Mutating a minibinder against a Burkholderia Fis family regulator

The target is a Fis family transcriptional regulator from Burkholderia, possibly a single domain of it.

Target sequence: MSASAVRKLSLENHLMLAVLKSGQGNKDAMVSLLRVLYMTWFLSERTEPVTDVATLLDVESSLETSIEAAALGLGWQLPDEIMSAIEQVLHGFDRLISYAPKYRYQEAWDRLCRFVASEKQSPLPGSQLGKV

Starting minibinder: MSNSNIKGILQLIVEFLLELVEADDEEEIEVILNKFFIRFEEYNLKNALPLFTLVVKEALKSLKESDPELAEILEKYGDIVKSALEELIKEQKK

Predicted complex (target, then binder):
């Protein structure tokens, strides 16, 4: 992908994390970070992993817990320890998109769209989301 | 209404910084600054300045490891925008 496109995506993601760290979290920021999490998984599937699956699963669980708390009117909160893990995910994503050709990014995005349209609760191996 | 206003300010801050980082020259920067300051006047600028400052500070912390060159660009424009917002707040205190 072009250097300009890589920087724009990276900056947008780090700004979303900054919004969450500021205590001004909202649904759009949480959903954006979930998309980055799943895009990181789809982009790394055919290459060497840059972020281990256990870290991805921890981040997924915390984001889903925070979204559920917000739906119950309890506000948007993420534990400080998970902020470091989210940062690791963003750094991994930054590396993956810096090397990814445009067609690879498009393929990963298409897989994200298919996942969103499906009844599946998670594309991650070993996820405990939505077993019911 | 007040929750909408906060969400609008944060969205505006993100859009503004994304445009500034991609600007090629001082003429384009000046156009972007004028465009967004008109939109900022629709909001409570006293609320916008602390939010802007905090968002830039947190973004710099996470970006420095991934792209230190982008972090330097963001810091420069963050300082420019902060100064401009401070001047707008002074002008609103008539």
């Amino acid at each position: 992908m072009s250097a300009s496109a890589v920087r724009k995506l990276s900056l947008e993601n780090h700004l979303m994390l900054a919004v969450l760290k500021s205590g001004q979290g909202n649904k759009d920021a949480m959903v954006s970070l979930l998309r980055v999490l799943y895009m990181t998984w789809f982009l790394s599937e055919r290459t060497e992993p840059v972020t281990d699956v256990a870290t991805l699963l921890d981040v997924e669980s915390s984001l889903e817990t925070s979204i559920e708390a917000a739906a119950l009117g309890l506000g948007w909160q993420l534990p400080d320890e998970i902020m470091s893990a989210i940062e690791q995910v963003l750094h991994g994503f930054d590396r993956l998109i810096s090397y990814a050709p445009k067609y690879r990014y498009q393929e990963a995005w298409d897989r994200l769209c298919r996942f969103v349209a499906s009844e599946k609760q998670s594309p991650l191996p070993g996820s405990q989301l939505g077993k019911v | 209404m007040s929750n909408s206003n906060i969400k609008g300010i944060l969205q505006l801050i993100v859009e503004f910084l994304l445009e500034l980082v991609e600007a090629d020259d001082e003429e384009e920067i000046e156009v972007i600054l004028n465009k967004f300051f008109i939109r900022f006047e629709e909001y409570n600028l006293k609320n916008a300045l602390p939010l802007f400052t905090l968002v830039v500070k947190e973004a710099l912390k996470s970006l420095k490891e991934s792209d230190p060159e982008l972090a330097e660009i963001l810091e420069k424009y963050g300082d420019i925008v902060k100064s401009a917002l401070e001047e707008l707040i002074k002008e609103q205190k008539k």

All structures here are computed, and whether a mutation helps or hurts binding is a prediction that no measurement has checked.

1. We begin with I73V, in binder helix 4, where the isoleucine only grazes target R7. The mutant is predicted to bind more tightly than the starting design and becomes the reference, our best design so far. Valine lightly touches target R7 and L11, while hydrogen bonds to target H14 and H91 are lost elsewhere. These contacts do not explain the gain.

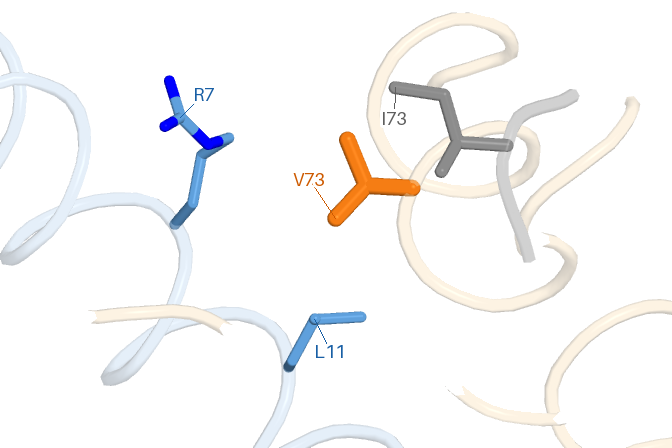
I73V beside target R7 and L11, with the old side chain gray, the new one orange and target residues blue. Only one of the repeated predictions is pictured each time, with dashes for its possible hydrogen bonds; the text counts only contacts that most of the models share.

2. Next comes K7Y, in helix 1. The lysine rests against target Q24 and hydrogen-bonds to the backbone of target G25. Predicted binding is reduced, so we keep the lysine. Tyrosine lies against target M16 instead, which probably fails to repay the lost polar contact with that loop.

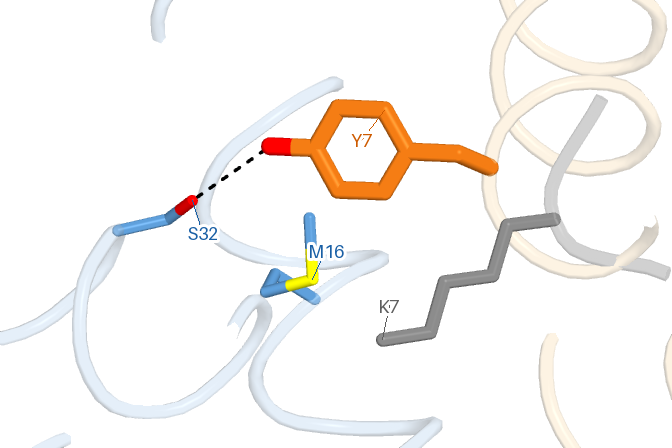
K7Y with target M16 and S32, the old binder laid onto the new pose.

3. Now take K7L/L17R/E58R/L63E. Binder K7 holds the target loop, L17 brushes target L15, E58 forms a salt bridge with target K21, and L63 sits against target H14. The calculation strongly disfavors this mutant and finds no reliable pose. Arginine facing a lysine, or new charges in hydrophobic positions, could be responsible.

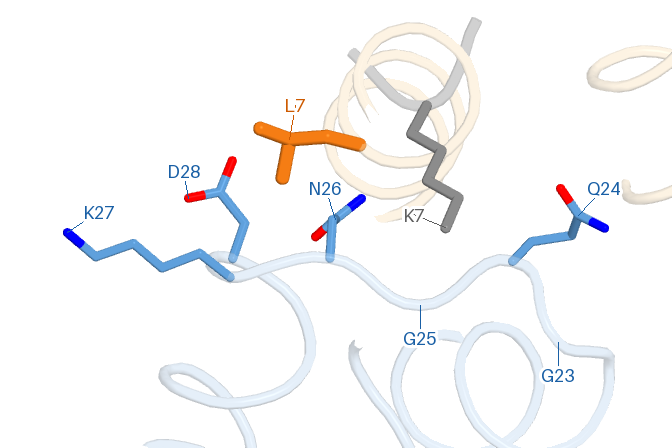
K7L near target G23 through D28, the mutant laid onto the earlier pose.

4. In V55I/L70N/L74N, binder V55 contacts target A18 and V19, while L70 and L74 both cover target L11. The mutant is predicted to bind much more weakly, and its placement is uncertain. Asparagines are poor partners for a leucine, a plausible cause, though nothing here separates the mutations.

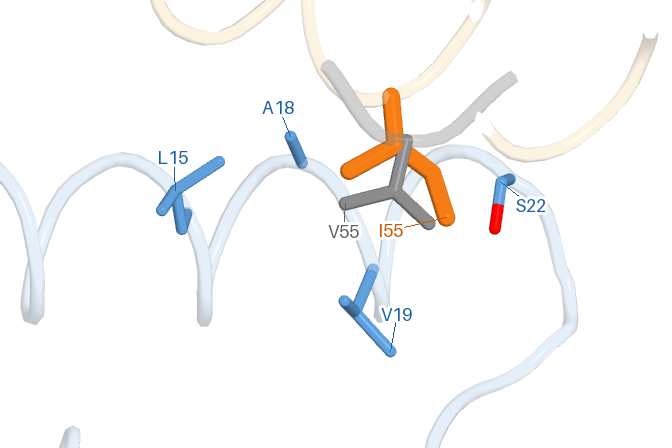
V55I with target L15, A18, V19 and S22.

5. E41K/E65G/V73I changes two glutamates with no lasting target contact and restores the isoleucine near target R7. Predicted binding is improved, and this becomes the reference. G65 just reaches target H91, I73 grazes target R7, and binder L17 and L18 settle against target L15. We cannot credit any one mutation, but valine at 73 is evidently dispensable.

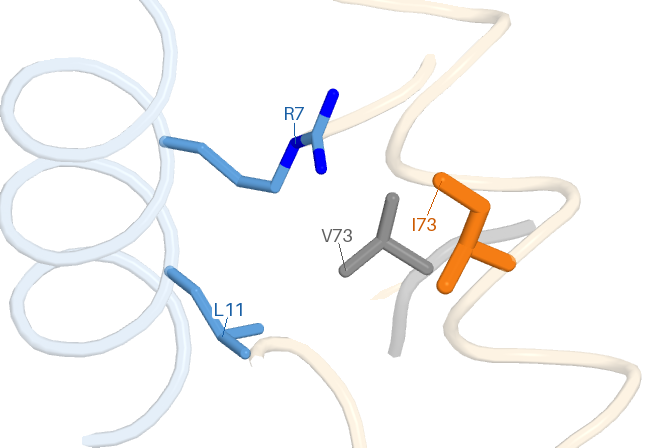
V73I with target R7 and L11.

6. Consider V55I/L63A/I80K. Binder V55 lightly touches target L15, A18, V19 and S22, L63 leans on target H14, and I80 makes no stable target contact. The mutant is strongly disfavored by the calculation. I55 packs against target L15, but A63 no longer reaches the target. That lost packing may matter, as may a lysine disturbing the binder's own fold.

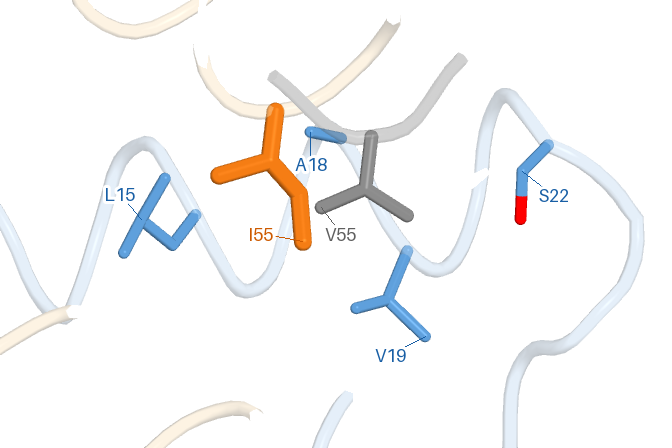
V55I among target L15, A18, V19 and S22.

7. L10F enlarges a helix 1 side chain that sits against target V19 and Q24. Predicted binding falls sharply. Phenylalanine keeps the same partners, but binder I6 loses target Q24 and binder V14 loses target M16. The ring may be too bulky to let the helix seat properly.

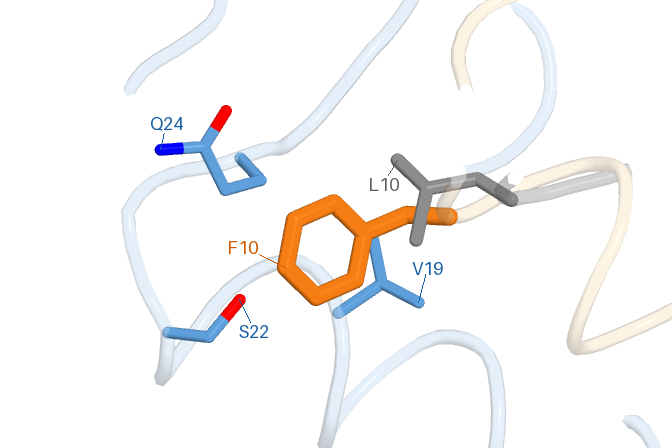
L10F with target V19, S22 and Q24.

8. We turn to L10M/E22D/V55E/A59E. Binder L10 contacts target V19 and Q24, E22 contacts target K8, and V55 and A59 lie by target L15. This mutant is predicted to bind far more weakly. The pose shifts and D22 loses contact. E59 gains a hydrogen bond to target H14 and a salt bridge to target K21, but approaches target E87. Repulsion there, and charges on a hydrophobic patch, probably outweigh the gains.

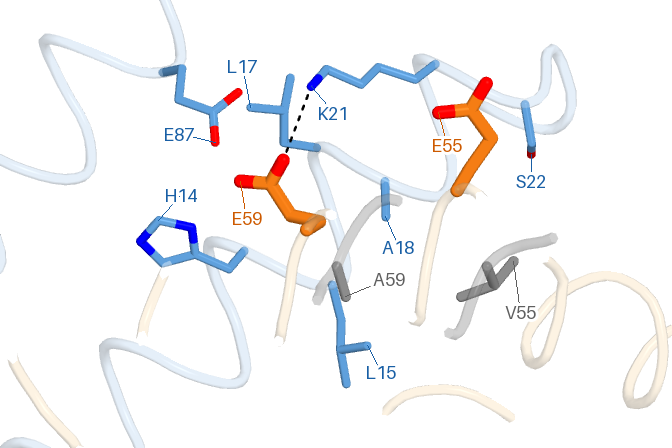
A59E and V55E with target H14, L15, L17, A18, K21, S22 and E87.

9. L10V/E27K/K41P/E58Y alters two helix 2 residues away from the interface, along with L10, against target V19 and Q24, and E58, paired with target K21. Predicted binding is greatly reduced. V10 moves to target L15 and M16, and Y58 lies along target A18, K21 and S22 without the salt bridge. Losing that bridge may contribute, and proline could disrupt helix 2.

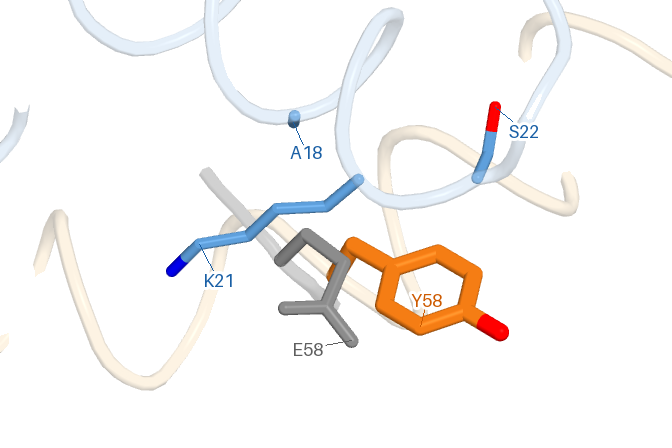
E58Y with target A18, K21 and S22.

10. G65L adds a side chain at the end of helix 3, where glycine skims target H91. The calculation disfavors it. Leucine only brushes target E87 and H91, while binder S62 and S66 lose packing against target H14 and D94. A greasy group seems to gain little on this polar surface and may unsettle its neighbors.

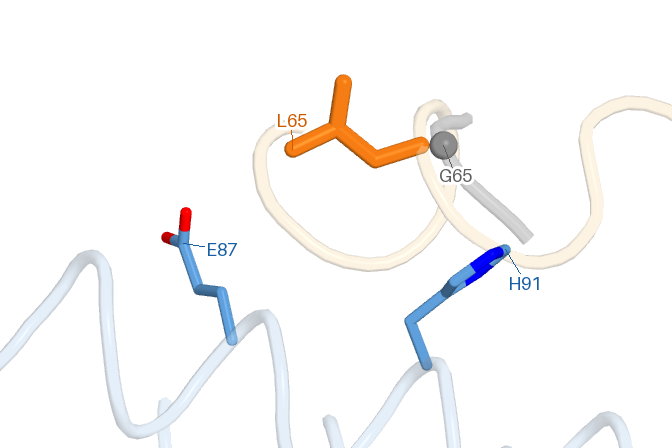
G65L with target E87 and H91.

11. In E22Q/E58R/I73V, the original residues touch target K8, K21 and R7, respectively. The mutant is predicted to bind much more weakly, with no dependable pose. Since I73V was favored earlier, suspicion falls on removing acids beside target lysines, especially E58R, which would turn attraction into repulsion.

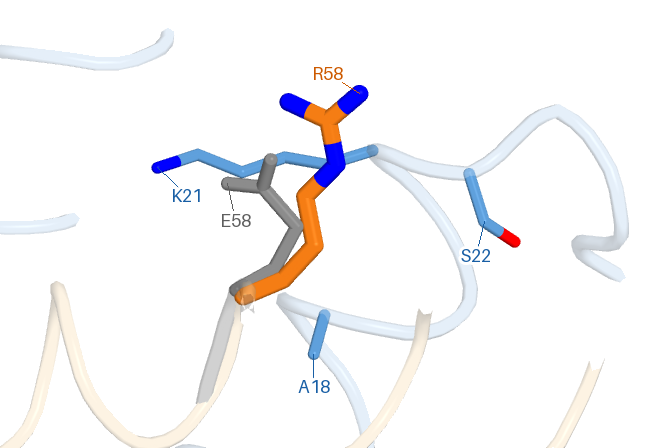
E58R with target A18, K21 and S22.

12. L10S/E22H/L74D replaces binder L10, against target V19 and Q24, E22, against target K8, and L74, against target L11. Predicted binding is essentially unchanged, and the reference stays. S10 and H22 make only glancing contacts, and D74 makes no steady one. Binder N3 picks up target N26, and binder V14 shifts to target L11 and E12, perhaps compensating. So neither leucine is indispensable.

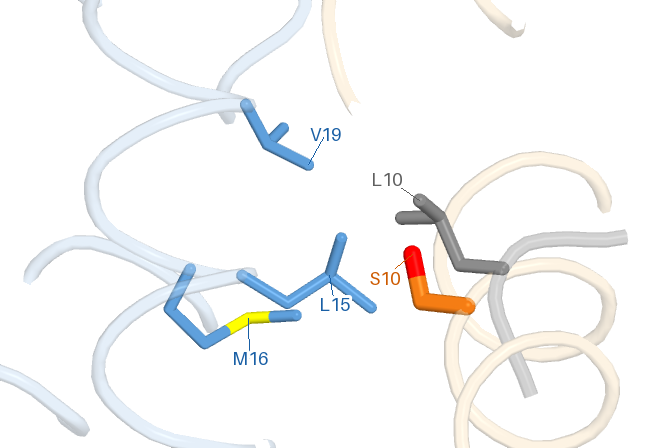
L10S with target L15, M16 and V19, the old binder laid onto the new pose.

13. L10A/E22R/L54K/S66Y revisits L10, on target V19 and Q24, and E22, on target K8. It also changes L54, on target S22, and loop residue S66, which hydrogen-bonds to target D94. The calculation comes out heavily against it. A10 retains faint contacts, and Y66 moves to target H91, giving up the hydrogen bond. That loss may hurt, as may placing R22 beside target K8 and K54 near the target's basic K21.

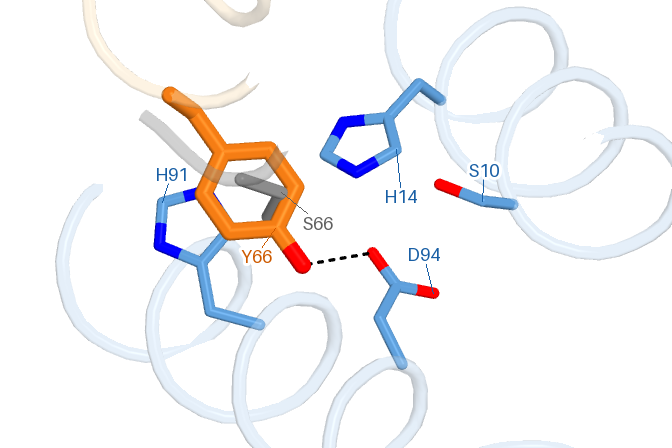
S66Y with target S10, H14, H91 and D94.

14. Now L17A/L54I/E58D/L63Q, at positions that contact target L15, S22, K21 and H14, respectively. Weaker binding is predicted. Q63 gains a hydrogen bond to target S10, but A17 and I54 make only light contact, and D58 loses target K21. Aspartate keeps the charge yet is probably too short for the bridge, though the loss may have several causes.

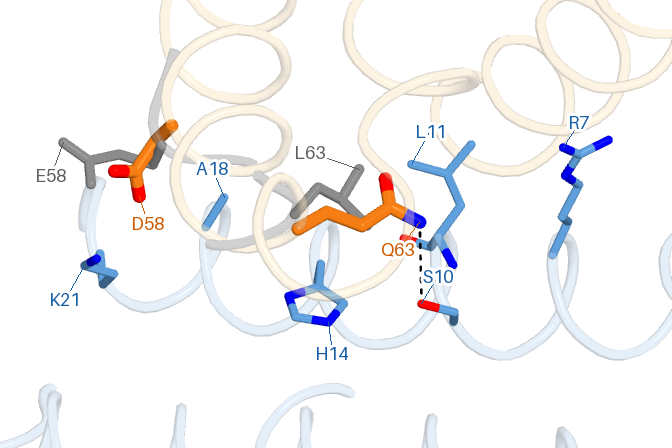
L63Q and E58D with target R7, S10, L11, H14, A18 and K21.

15. In E30Q/Y43S/V55I/P68L, only V55 starts with target contacts, light ones to L15, A18, V19 and S22. The mutant is predicted to bind more tightly and becomes the reference. I55 keeps those contacts, while Q30 and S43 stay off the interface. L68 now rests on target V6 and D94, and neighboring D67 forms a salt bridge with target R95. This wider loop contact is a likely contributor, though P68L is not tested alone.

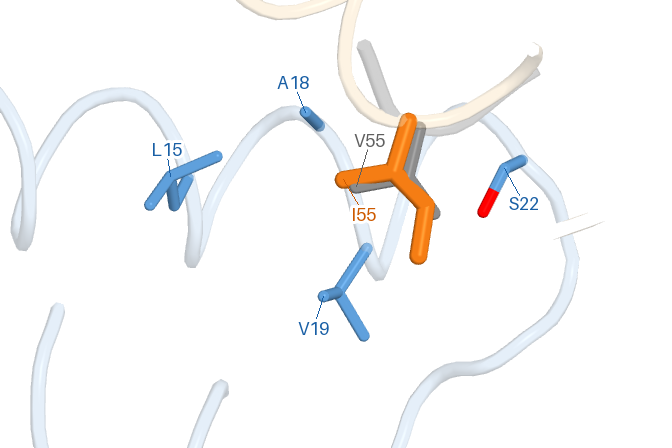
V55I beside target L15, A18, V19 and S22.

16. L18Y changes a helix 1 leucine that lies against target R7 and L11. Predicted binding is greatly reduced. Tyrosine contacts target K8 and L11 and hydrogen-bonds to target E12, but binder E69 loses its salt bridge to target R7, and binder E58 loses packing on target K21. The larger ring probably disturbs the fit more than its hydrogen bond helps.

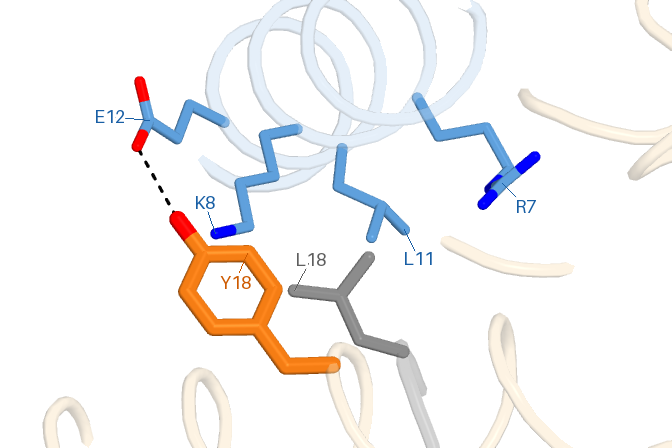
L18Y with target R7, K8, L11 and E12.

17. E58N replaces the helix 3 glutamate that lies along target A18 and pairs with target K21. The mutant is predicted to bind more weakly. Asparagine keeps target A18 but loses target K21. With no other mutation present, this is our most direct evidence that a long, acidic side chain suits the site.

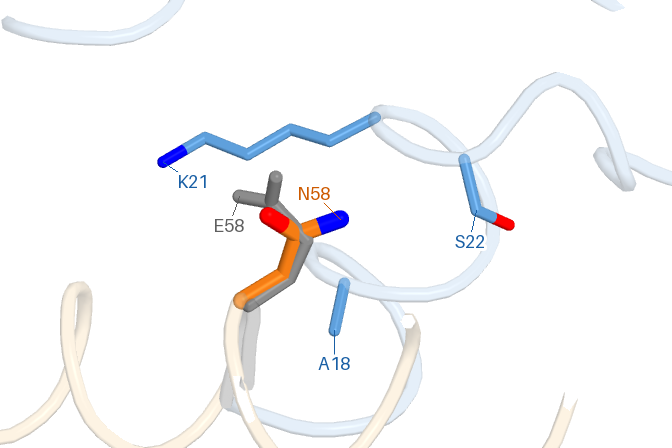
E58N with target A18, K21 and S22.

18. In L51K/A59E/E69K/L70F, binder L51 contacts target Q24, and A59 grazes target H14, L15 and A18. Binder E69 pairs with target R7, and L70 covers target R7 and L11. The calculation strongly disfavors the mutant and cannot place it reliably. Reversing the charge beside target R7 is one suspect, and crowding by E59 or F70 is another.

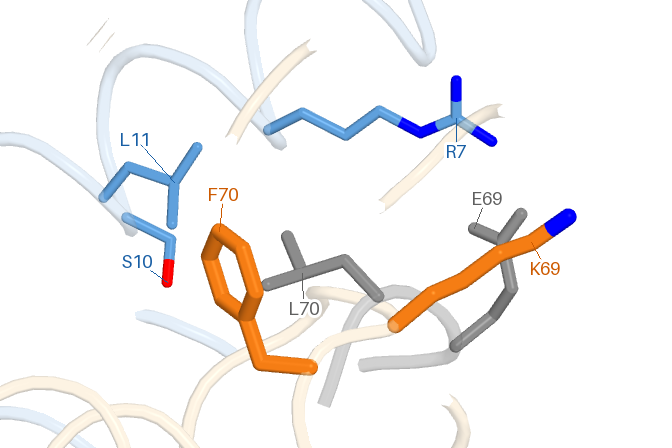
L70F and E69K with target R7, S10 and L11, the mutant laid onto the earlier pose.

The best design overall is mutant 15, which carries E30Q/E41K/Y43S/V55I/E65G/P68L relative to the start. It is predicted to bind much more tightly than the starting design, with a confidently modelled interface.

Final minibinder: MSNSNIKGILQLIVEFLLELVEADDEEEIQVILNKFFIRFKESNLKNALPLFTLIVKEALKSLKGSDLELAEILEKYGDIVKSALEELIKEQKK

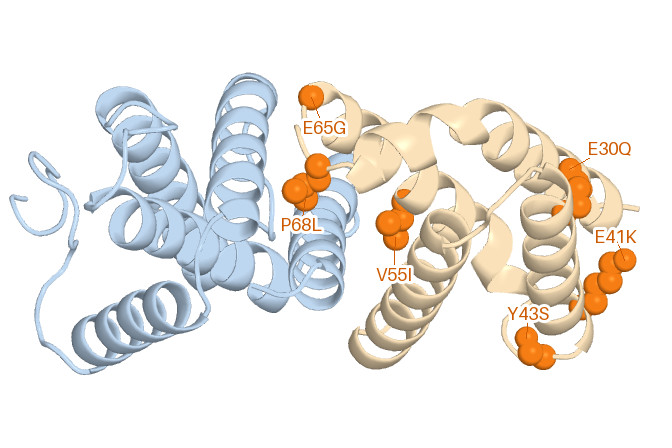
The final complex, with the target pale blue, the binder pale orange and side chains that differ from the start as orange spheres.

What does this target want? The predictions favor aliphatic side chains along its helical face from L11 to V19, supplied by binder I13, L17, L18, I55, L63 and L70, with a small residue at 59. Binder L10 also contributes, although a mutant with serine there holds level.

Around that patch, the predictions favor matching polar groups. Binder E58 pairing with target K21 is best supported. In the final model, binder E22 and E69 also pair with target R7, binder K7 with target D28, and binder D67 with target R95. Binder S62 and S66 hydrogen-bond to target H14 and D94, and binder L68 extends the packing to target V6.

The predictions argue against aromatic rings at binder positions 7, 10 and 18, leucine in place of G65, and shortening or neutralizing E58. On less direct evidence, from combined mutations, they also disfavor acids at binder positions 55 and 59 and positive charges facing target R7, K8 or K21.